# Side-chain edits in a minibinder against ribonuclease H

The target was ribonuclease H from Bacilli, possibly a single domain of it: MIEVHIDGASAGNPGPSGAGIFINNNGTVERYSIPLGNMENHEAEYWALIKALEICLSHQFKTVSFRTDSQLINQAVEKGFVKNKRYAPLLDQVLVLSSKLDLFFLKWIPSSENKSADELARRAIRTNNRGTDS

The starting design was a 76-residue minibinder: NIIARMRAKPNPTAEEQDLLIFYAELQEQANIAAALVRAQYSDPERIEEELAIIARYYGQKLQKVEDRLEELEREQ

The two are predicted to dock like this:
């Protein structure tokens, strides 16, 4: 089973932000540290999931289990809806991308179990002024 | 019940094992989400509405896993 840990981080709210993505494909590990530019922390959490879905689709993965330490994003995905119009377009992107997988699961995990993704996200913050590959 | 049959299978494939693990994780998360709804709301009508959303979301995913397992069973 392919397991993906995601985290978004910001230095300030808003501030320089990054996405951390840790993929375990049956023992084969990939790590992504993606600068996101300036945004709110919650926006960065959505973008971490969007970028992770894009990577998984580019790899032609079919069944993927994602892990987030954000209860708000987990609940928004469960409901398929968020009241705040700032985040609604980001949730829509998540729903469209996830519909392209055969099986999509987003599991909530404690922050203590998401340290690798958190480290990758924080690393990406430090590279914000060097351009972004996505 | 396809889940019961697959759990009883003596030599499941790697895909079958992964799907059974995935199914169990979906059930666990559905139970956690339902418990959170009951803890967060006090209005019975609101609780019923939120539980229906949770049941629909996880129910659709559980059904996809069952359908895939049935497909694999037919191919054997």
């Amino acid at each position: 089973m392919i397991e993906v840990h995601i985290d978004g981080a910001s230095a300030g709210n808003p501030g320089p932000s990054g996405a951390g993505i840790f993929i375990n494909n049956n023992g084969t590990v990939e790590r992504y540290s993606i600068p996101l530019g300036n945004m709110e922390n919650h926006e960065a959490e959505y973008w971490a999931l969007i970028k992770a879905l894009e990577i998984c689709l580019s790899h032609q993965f079919k069944t993927v289990s994602f892990r987030t330490d954000s209860q708000l994003i987990n609940q928004a995905v469960e409901k398929g809806f968020v009241k705040n119009k700032r985040y609604a377009p980001l949730l829509d992107q998540v729903l469209v991308l996830s519909s392209k997988l055969d099986l999509f699961f987003l599991k909530w995990i404690p922050s203590s179990e998401n340290k690798s993704a958190d480290e990758l996200a924080r690393r990406a913050i430090r590279t914000n002024n060097r351009g972004t590959d996505s | 019940n396809i889940i019961a049959r697959m759990r009883a299978k003596p030599n499941p494939t790697a895909e079958e094992q992964d799907l059974l693990i995935f199914y169990a994780e979906l059930q666990e998360q559905a139970n956690i989400a339902a418990a959170l709804v009951r803890a967060q709301y006090s209005d019975p009508e609101r609780i019923e509405e939120e539980l229906a959303i949770i049941a629909r979301y996880y129910g659709q995913k559980l059904q996809k896993v069952e359908d895939r397992l049935e497909e694999l069973e037919r191919e054997q």

The site had a strand region, including target Leu103, Phe105, Arg67 and Lys107, and a helical region bearing Val77, Glu78 and Lys79. Binder helix 2 lay against the strands and target Met1, while helix 3 spanned both regions. All structures and outcomes here are a model's predictions, plausible but untested by experiment.

## Mutant 1: Y57E

Binder Tyr57, in helix 3, rested against target Val77 and Glu78. With glutamate in its place, the mutant ranked far worse than the start and could not be placed reliably on the target. The edit probably removed a broad packing surface and set a negative charge beside Glu78.

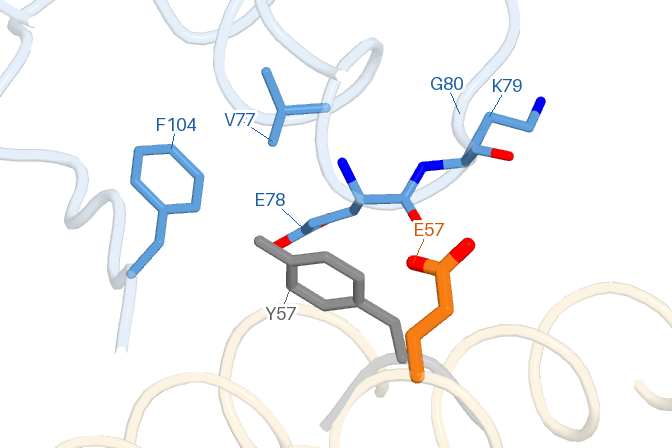
Y57E laid onto the earlier pose near target Val77 and Glu78, with the old side chain gray, the new one orange and target residues blue. The close-ups each come from a single predicted structure, whose polar contacts are dashed; a bond that most other predictions lack is treated as absent in the text.

## Mutant 2: Y57K

The same tyrosine was changed to lysine, offering target Val77 and Glu78 a flexible, positive side chain. Predicted binding was greatly reduced, and the binder's position became uncertain. A charge complementary to Glu78 apparently could not substitute for the ring.

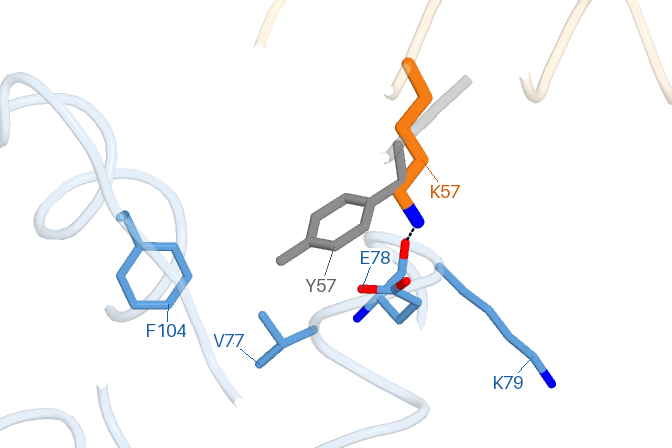
Y57K beside target Val77, Glu78, Lys79 and Phe104.

## Mutant 3: Q29M and Y57H

Binder Gln29, which touched target Phe105 from helix 2, became methionine, while Tyr57, against target Val77 and Glu78, became histidine. The pair ranked far worse than the start and gave no dependable complex. Histidine's smaller, more polar ring may have packed poorly, but the methionine could also have been responsible.

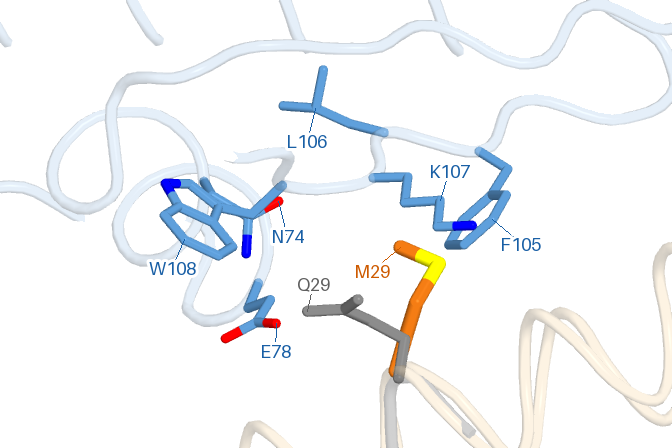
Q29M laid onto the earlier pose near target Phe105, Leu106, Lys107 and Trp108.

## Mutant 4: L26Q

Leu26 in binder helix 2 lay against target Phe105 and was replaced by glutamine. Predicted binding was sharply reduced relative to the start, with no well-defined arrangement of the chains. In these surroundings, the polar amide may have lost hydrophobic contact without gaining anything in return.

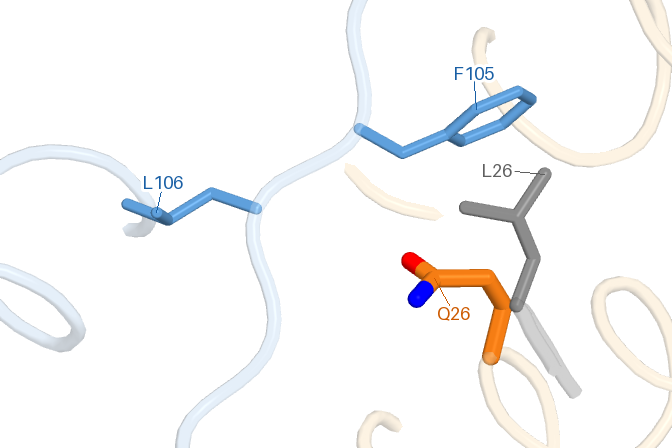
L26Q with target Phe105 and Leu106.

## Mutant 5: E25V and K61I

Binder Glu25, in helix 2, formed salt bridges with target Arg67 and Lys107 and touched Phe105. Binder Lys61, in helix 3, hydrogen-bonded to the backbone of target Phe104. When they became valine and isoleucine, respectively, the mutant ranked far worse, and its placement was unreliable. Neither hydrocarbon side chain could supply the old polar interactions, although the cost of each edit was not separated.

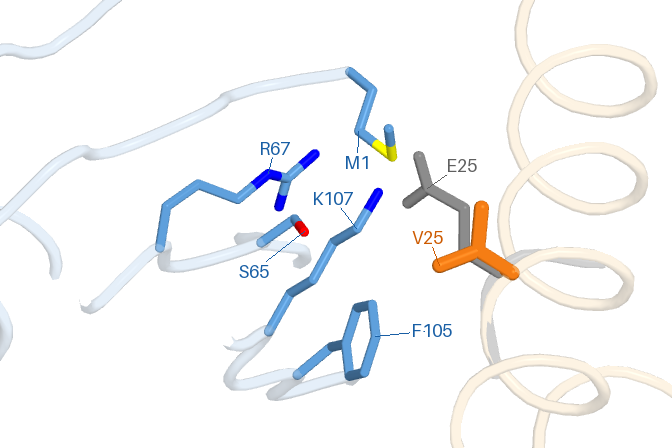
E25V laid onto the earlier pose near target Arg67, Phe105 and Lys107.

## Mutant 6: I54R

Ile54 in binder helix 3, which leaned on target Glu78, was changed to arginine. This mutant ranked better than the start and became the best design so far. Arg54 made a salt bridge with Glu78 and lay along target Lys79. Pairing with the acid probably outweighed any repulsion from that lysine.

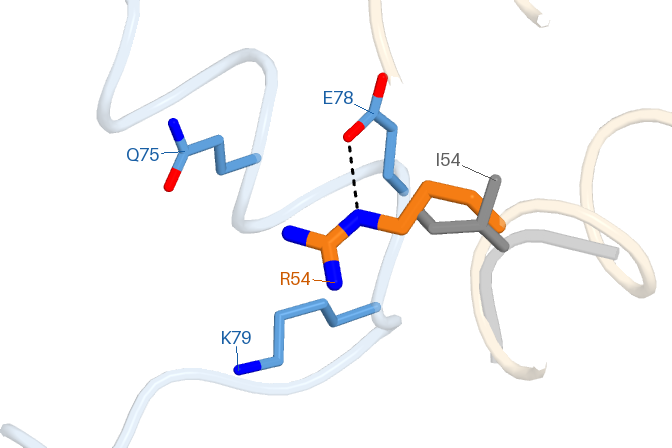
I54R among target Gln75, Glu78 and Lys79.

## Mutant 7: E25Y

With I54R carried forward, binder Glu25 became tyrosine. The glutamate had paired with target Arg67 and Lys107, touched Phe105 and sat near the like-charged Glu3. Predicted binding was greatly reduced. Tyr25 merely rested against Lys107, and binder Phe22 lost contact with target Thr63. Aromatic packing seemed a poor exchange for the salt bridges.

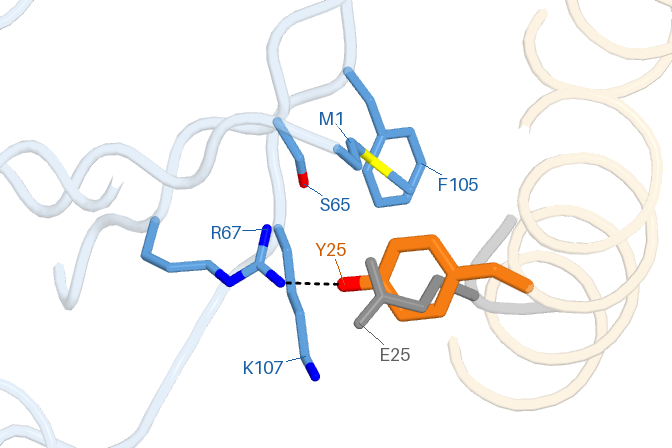
E25Y facing target Arg67, Phe105 and Lys107.

## Mutant 8: E25K

Lysine reversed the charge of binder Glu25, the partner of target Arg67 and Lys107. The result ranked far worse than the best design so far. The salt bridges were gone, and Lys25 stood close to the positive Arg67. Together with the valine and tyrosine mutants, this suggested that the position needed a negative charge.

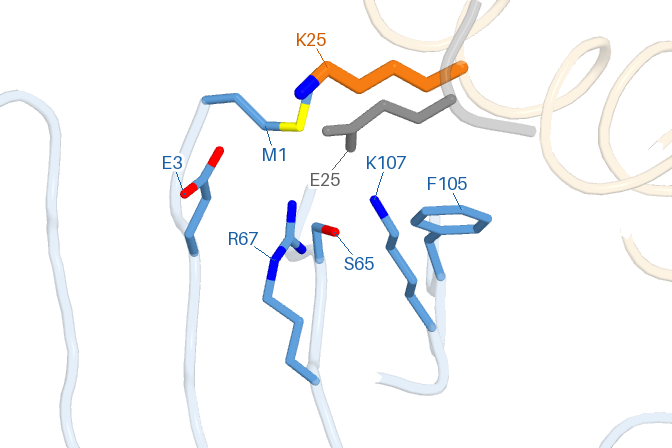
E25K near target Glu3, Arg67 and Lys107.

## Mutant 9: I21L and Y58H

Binder Ile21, touching target Met1 from helix 2, became leucine. Binder Tyr58 in helix 3, which both packed against and hydrogen-bonded to target Glu78, became histidine. Together the edits reduced predicted binding. Leu21 made no lasting contact, while His58 kept the hydrogen bond without the packing. Either loss of surface contact could have explained the decline.

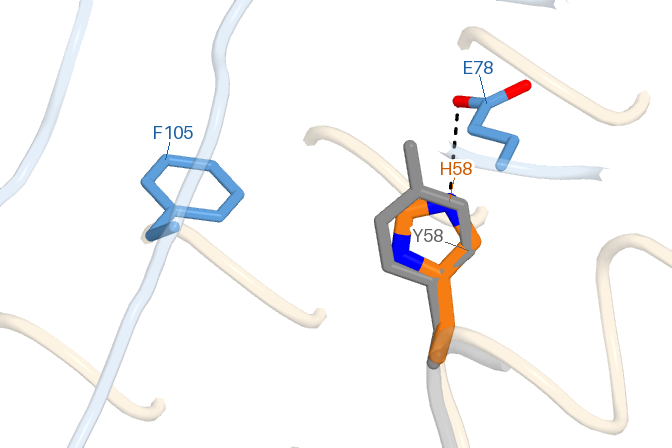
Y58H with target Glu78 and Phe105.

## Mutant 10: E28D

Glu28 in binder helix 2 only grazed target Lys107. Shortening it to aspartate left predicted binding essentially unchanged, and the edit was not kept. Asp28 had no persistent partner on the target, suggesting that the original contact had contributed little.

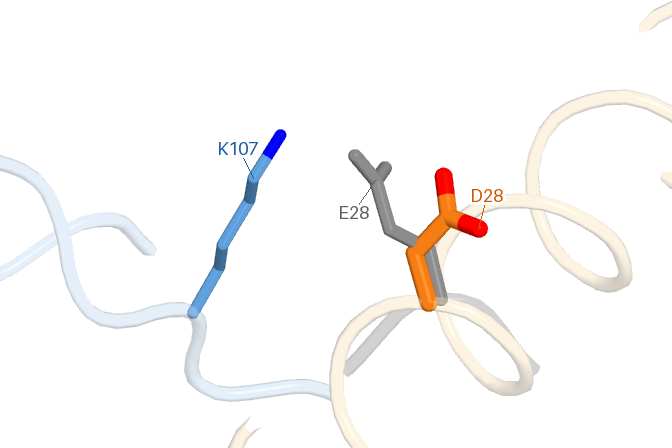
E28D and target Lys107.

## Mutant 11: Y41D

Tyr41, in a binder loop, brushed target Lys79 and was replaced by aspartate. The mutant ranked about level with the best design so far and was set aside. Asp41 did not engage the target, and binder Arg46 was no longer near the like-charged Lys79. These peripheral changes were probably minor or offset each other.

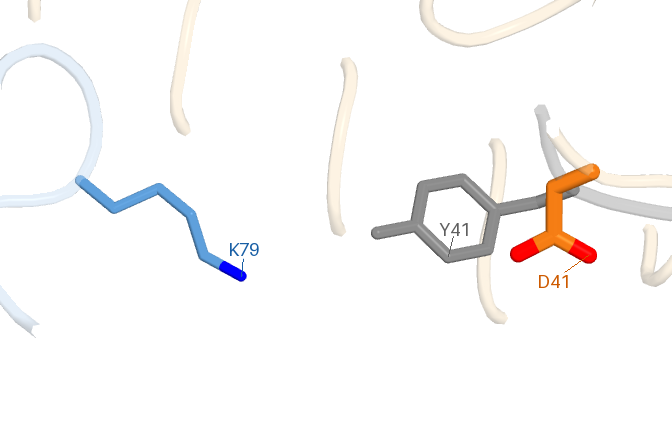
Y41D and target Lys79.

## Mutant 12: F22I and L36R

In binder helix 2, Phe22 became isoleucine and Leu36 became arginine. Phe22 had covered target Met1, Thr63, Ser65, Leu103 and Phe105, whereas Leu36 had made no regular contact. Predicted binding improved, and both edits were carried forward.

Ile22 retained only Met1 and Leu103, but Arg36 reached target Gln71 and hydrogen-bonded to Asn74. Binder Gln29 gained a hydrogen bond to the backbone of target Trp108, and binder Glu25 settled against target Lys107, clear of Glu3. A smaller residue at 22 may have let the helix reseat, or the arginine may have anchored it; neither edit was tested alone.

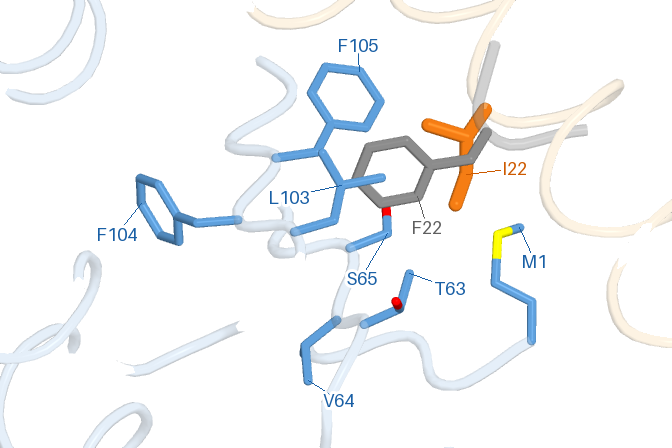
F22I among target Met1, Thr63, Ser65, Leu103 and Phe105.

## Mutant 13: R38Y

Arg38 in binder helix 2 had no consistent target contact and was changed to tyrosine. The ranking hardly moved, so arginine stayed. Tyr38 likewise found no partner, as expected for a position outside the interface.

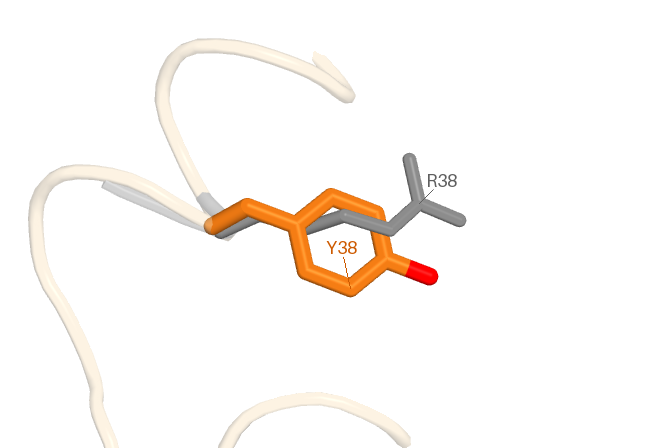
R38Y, with no target residue near enough to be drawn.

## Mutant 14: Y57V

Valine replaced binder Tyr57 opposite target Val77 and Glu78. This mutant ranked far worse than the best design so far. Val57 scarcely reached Glu78, and contacts shifted along the strands: binder Ile22 traded target Leu103 for Phe105, binder Val65 gained Phe105, and binder Glu25 stopped packing against Phe105 and Lys107. Hydrophobicity alone seemed insufficient, and every replacement at 57 was consistent with a need for tyrosine's large aromatic side chain.

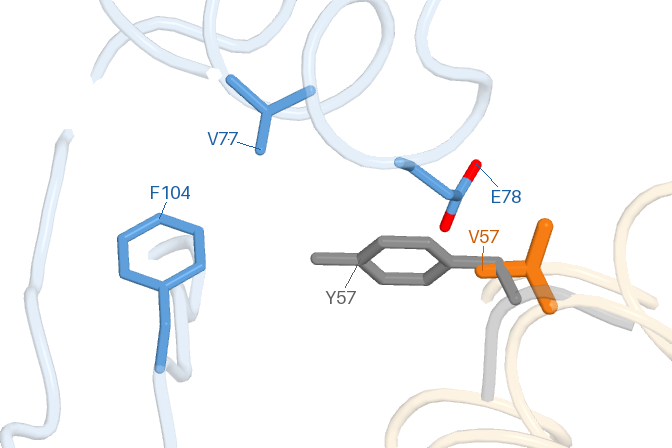
Y57V beside target Val77, Glu78 and Phe104.

## Mutant 15: L26Q

Binder Leu26, still against target Phe105, was again changed to glutamine, now alongside I54R, F22I and L36R. The mutant ranked better and became the best design so far.

Gln26 kept the Phe105 contact and added a hydrogen bond to the backbone of target Leu106. Binder Ile22, Lys61 and Val65 gained contact with Phe105 as Glu25 and Gln29 lost it, and Ile22 left target Leu103. Since the same edit had ranked far worse in the starting design, the intervening edits had presumably positioned the helix so that the amide could find a partner.

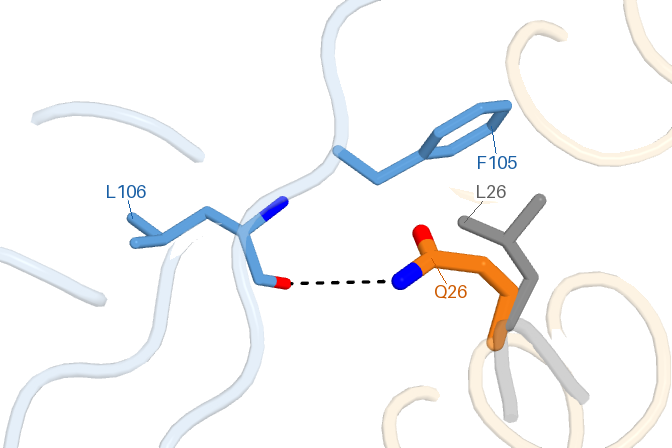
L26Q with target Phe105 and Leu106.

## Mutant 16: I21V and K64E

Binder Ile21, against target Met1, became valine, and Lys64 in binder helix 3, against target Leu103, became glutamate. Predicted binding was about the same, and neither edit was retained. Val21 still met Met1, while Glu64 only skimmed Leu103. Both edits seemed tolerated, though opposing effects could have cancelled.

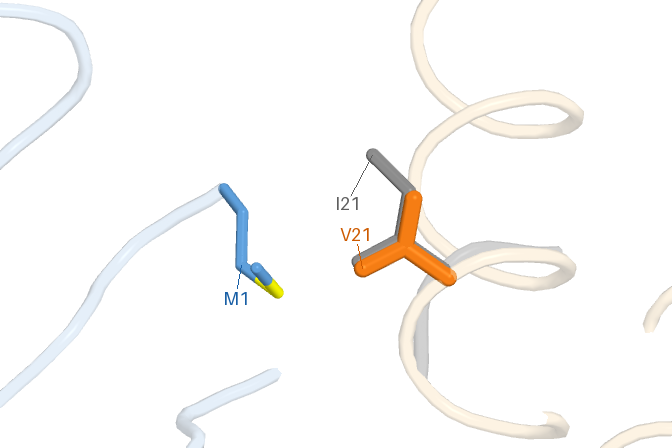
I21V and target Met1.

## The design with F22I, L26Q, L36R and I54R

Mutant 15 was the best overall and ranked far better than the start, with a confidently predicted interface: NIIARMRAKPNPTAEEQDLLIIYAEQQEQANIAAARVRAQYSDPERIEEELAIRARYYGQKLQKVEDRLEELEREQ

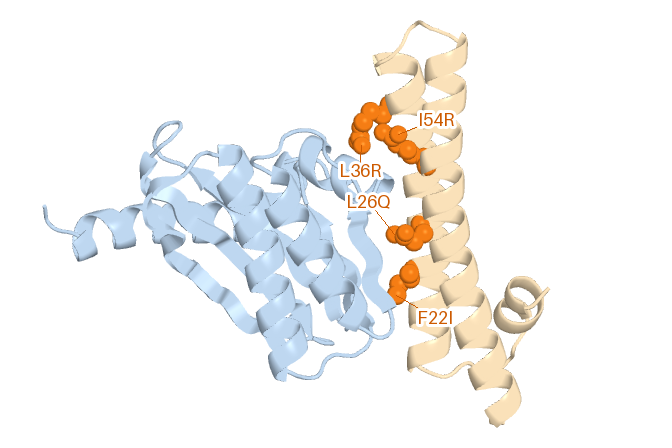
The final complex, with the target pale blue, the binder pale orange and side chains that differ from the start as orange spheres.

## What the target wants from a binder

At the target's helical region, the predictions favored tyrosine at binder position 57, covering Val77 and Glu78, and arginine at 54, pairing with Glu78. Binder Tyr58 also engaged Glu78, although its contribution was not isolated.

Along the strands, they favored glutamate at binder position 25 for target Arg67 and Lys107. The best design placed branched hydrophobic residues at 21 and 22 against target Met1, and used Gln26, Gln29 and Lys61 to hydrogen-bond to the target's backbone. Binder Ile22 and Arg36 were favored as a pair, with the arginine finally resting against target Gln71 and Gln75.

The predictions argued against small or charged residues at binder position 57 and against removing or reversing the charge at 25. Glutamine at 26 was favored only in the design that already held Ile22, Arg36 and Arg54, so a polar side chain there seemed best avoided unless it could reach a hydrogen-bonding partner.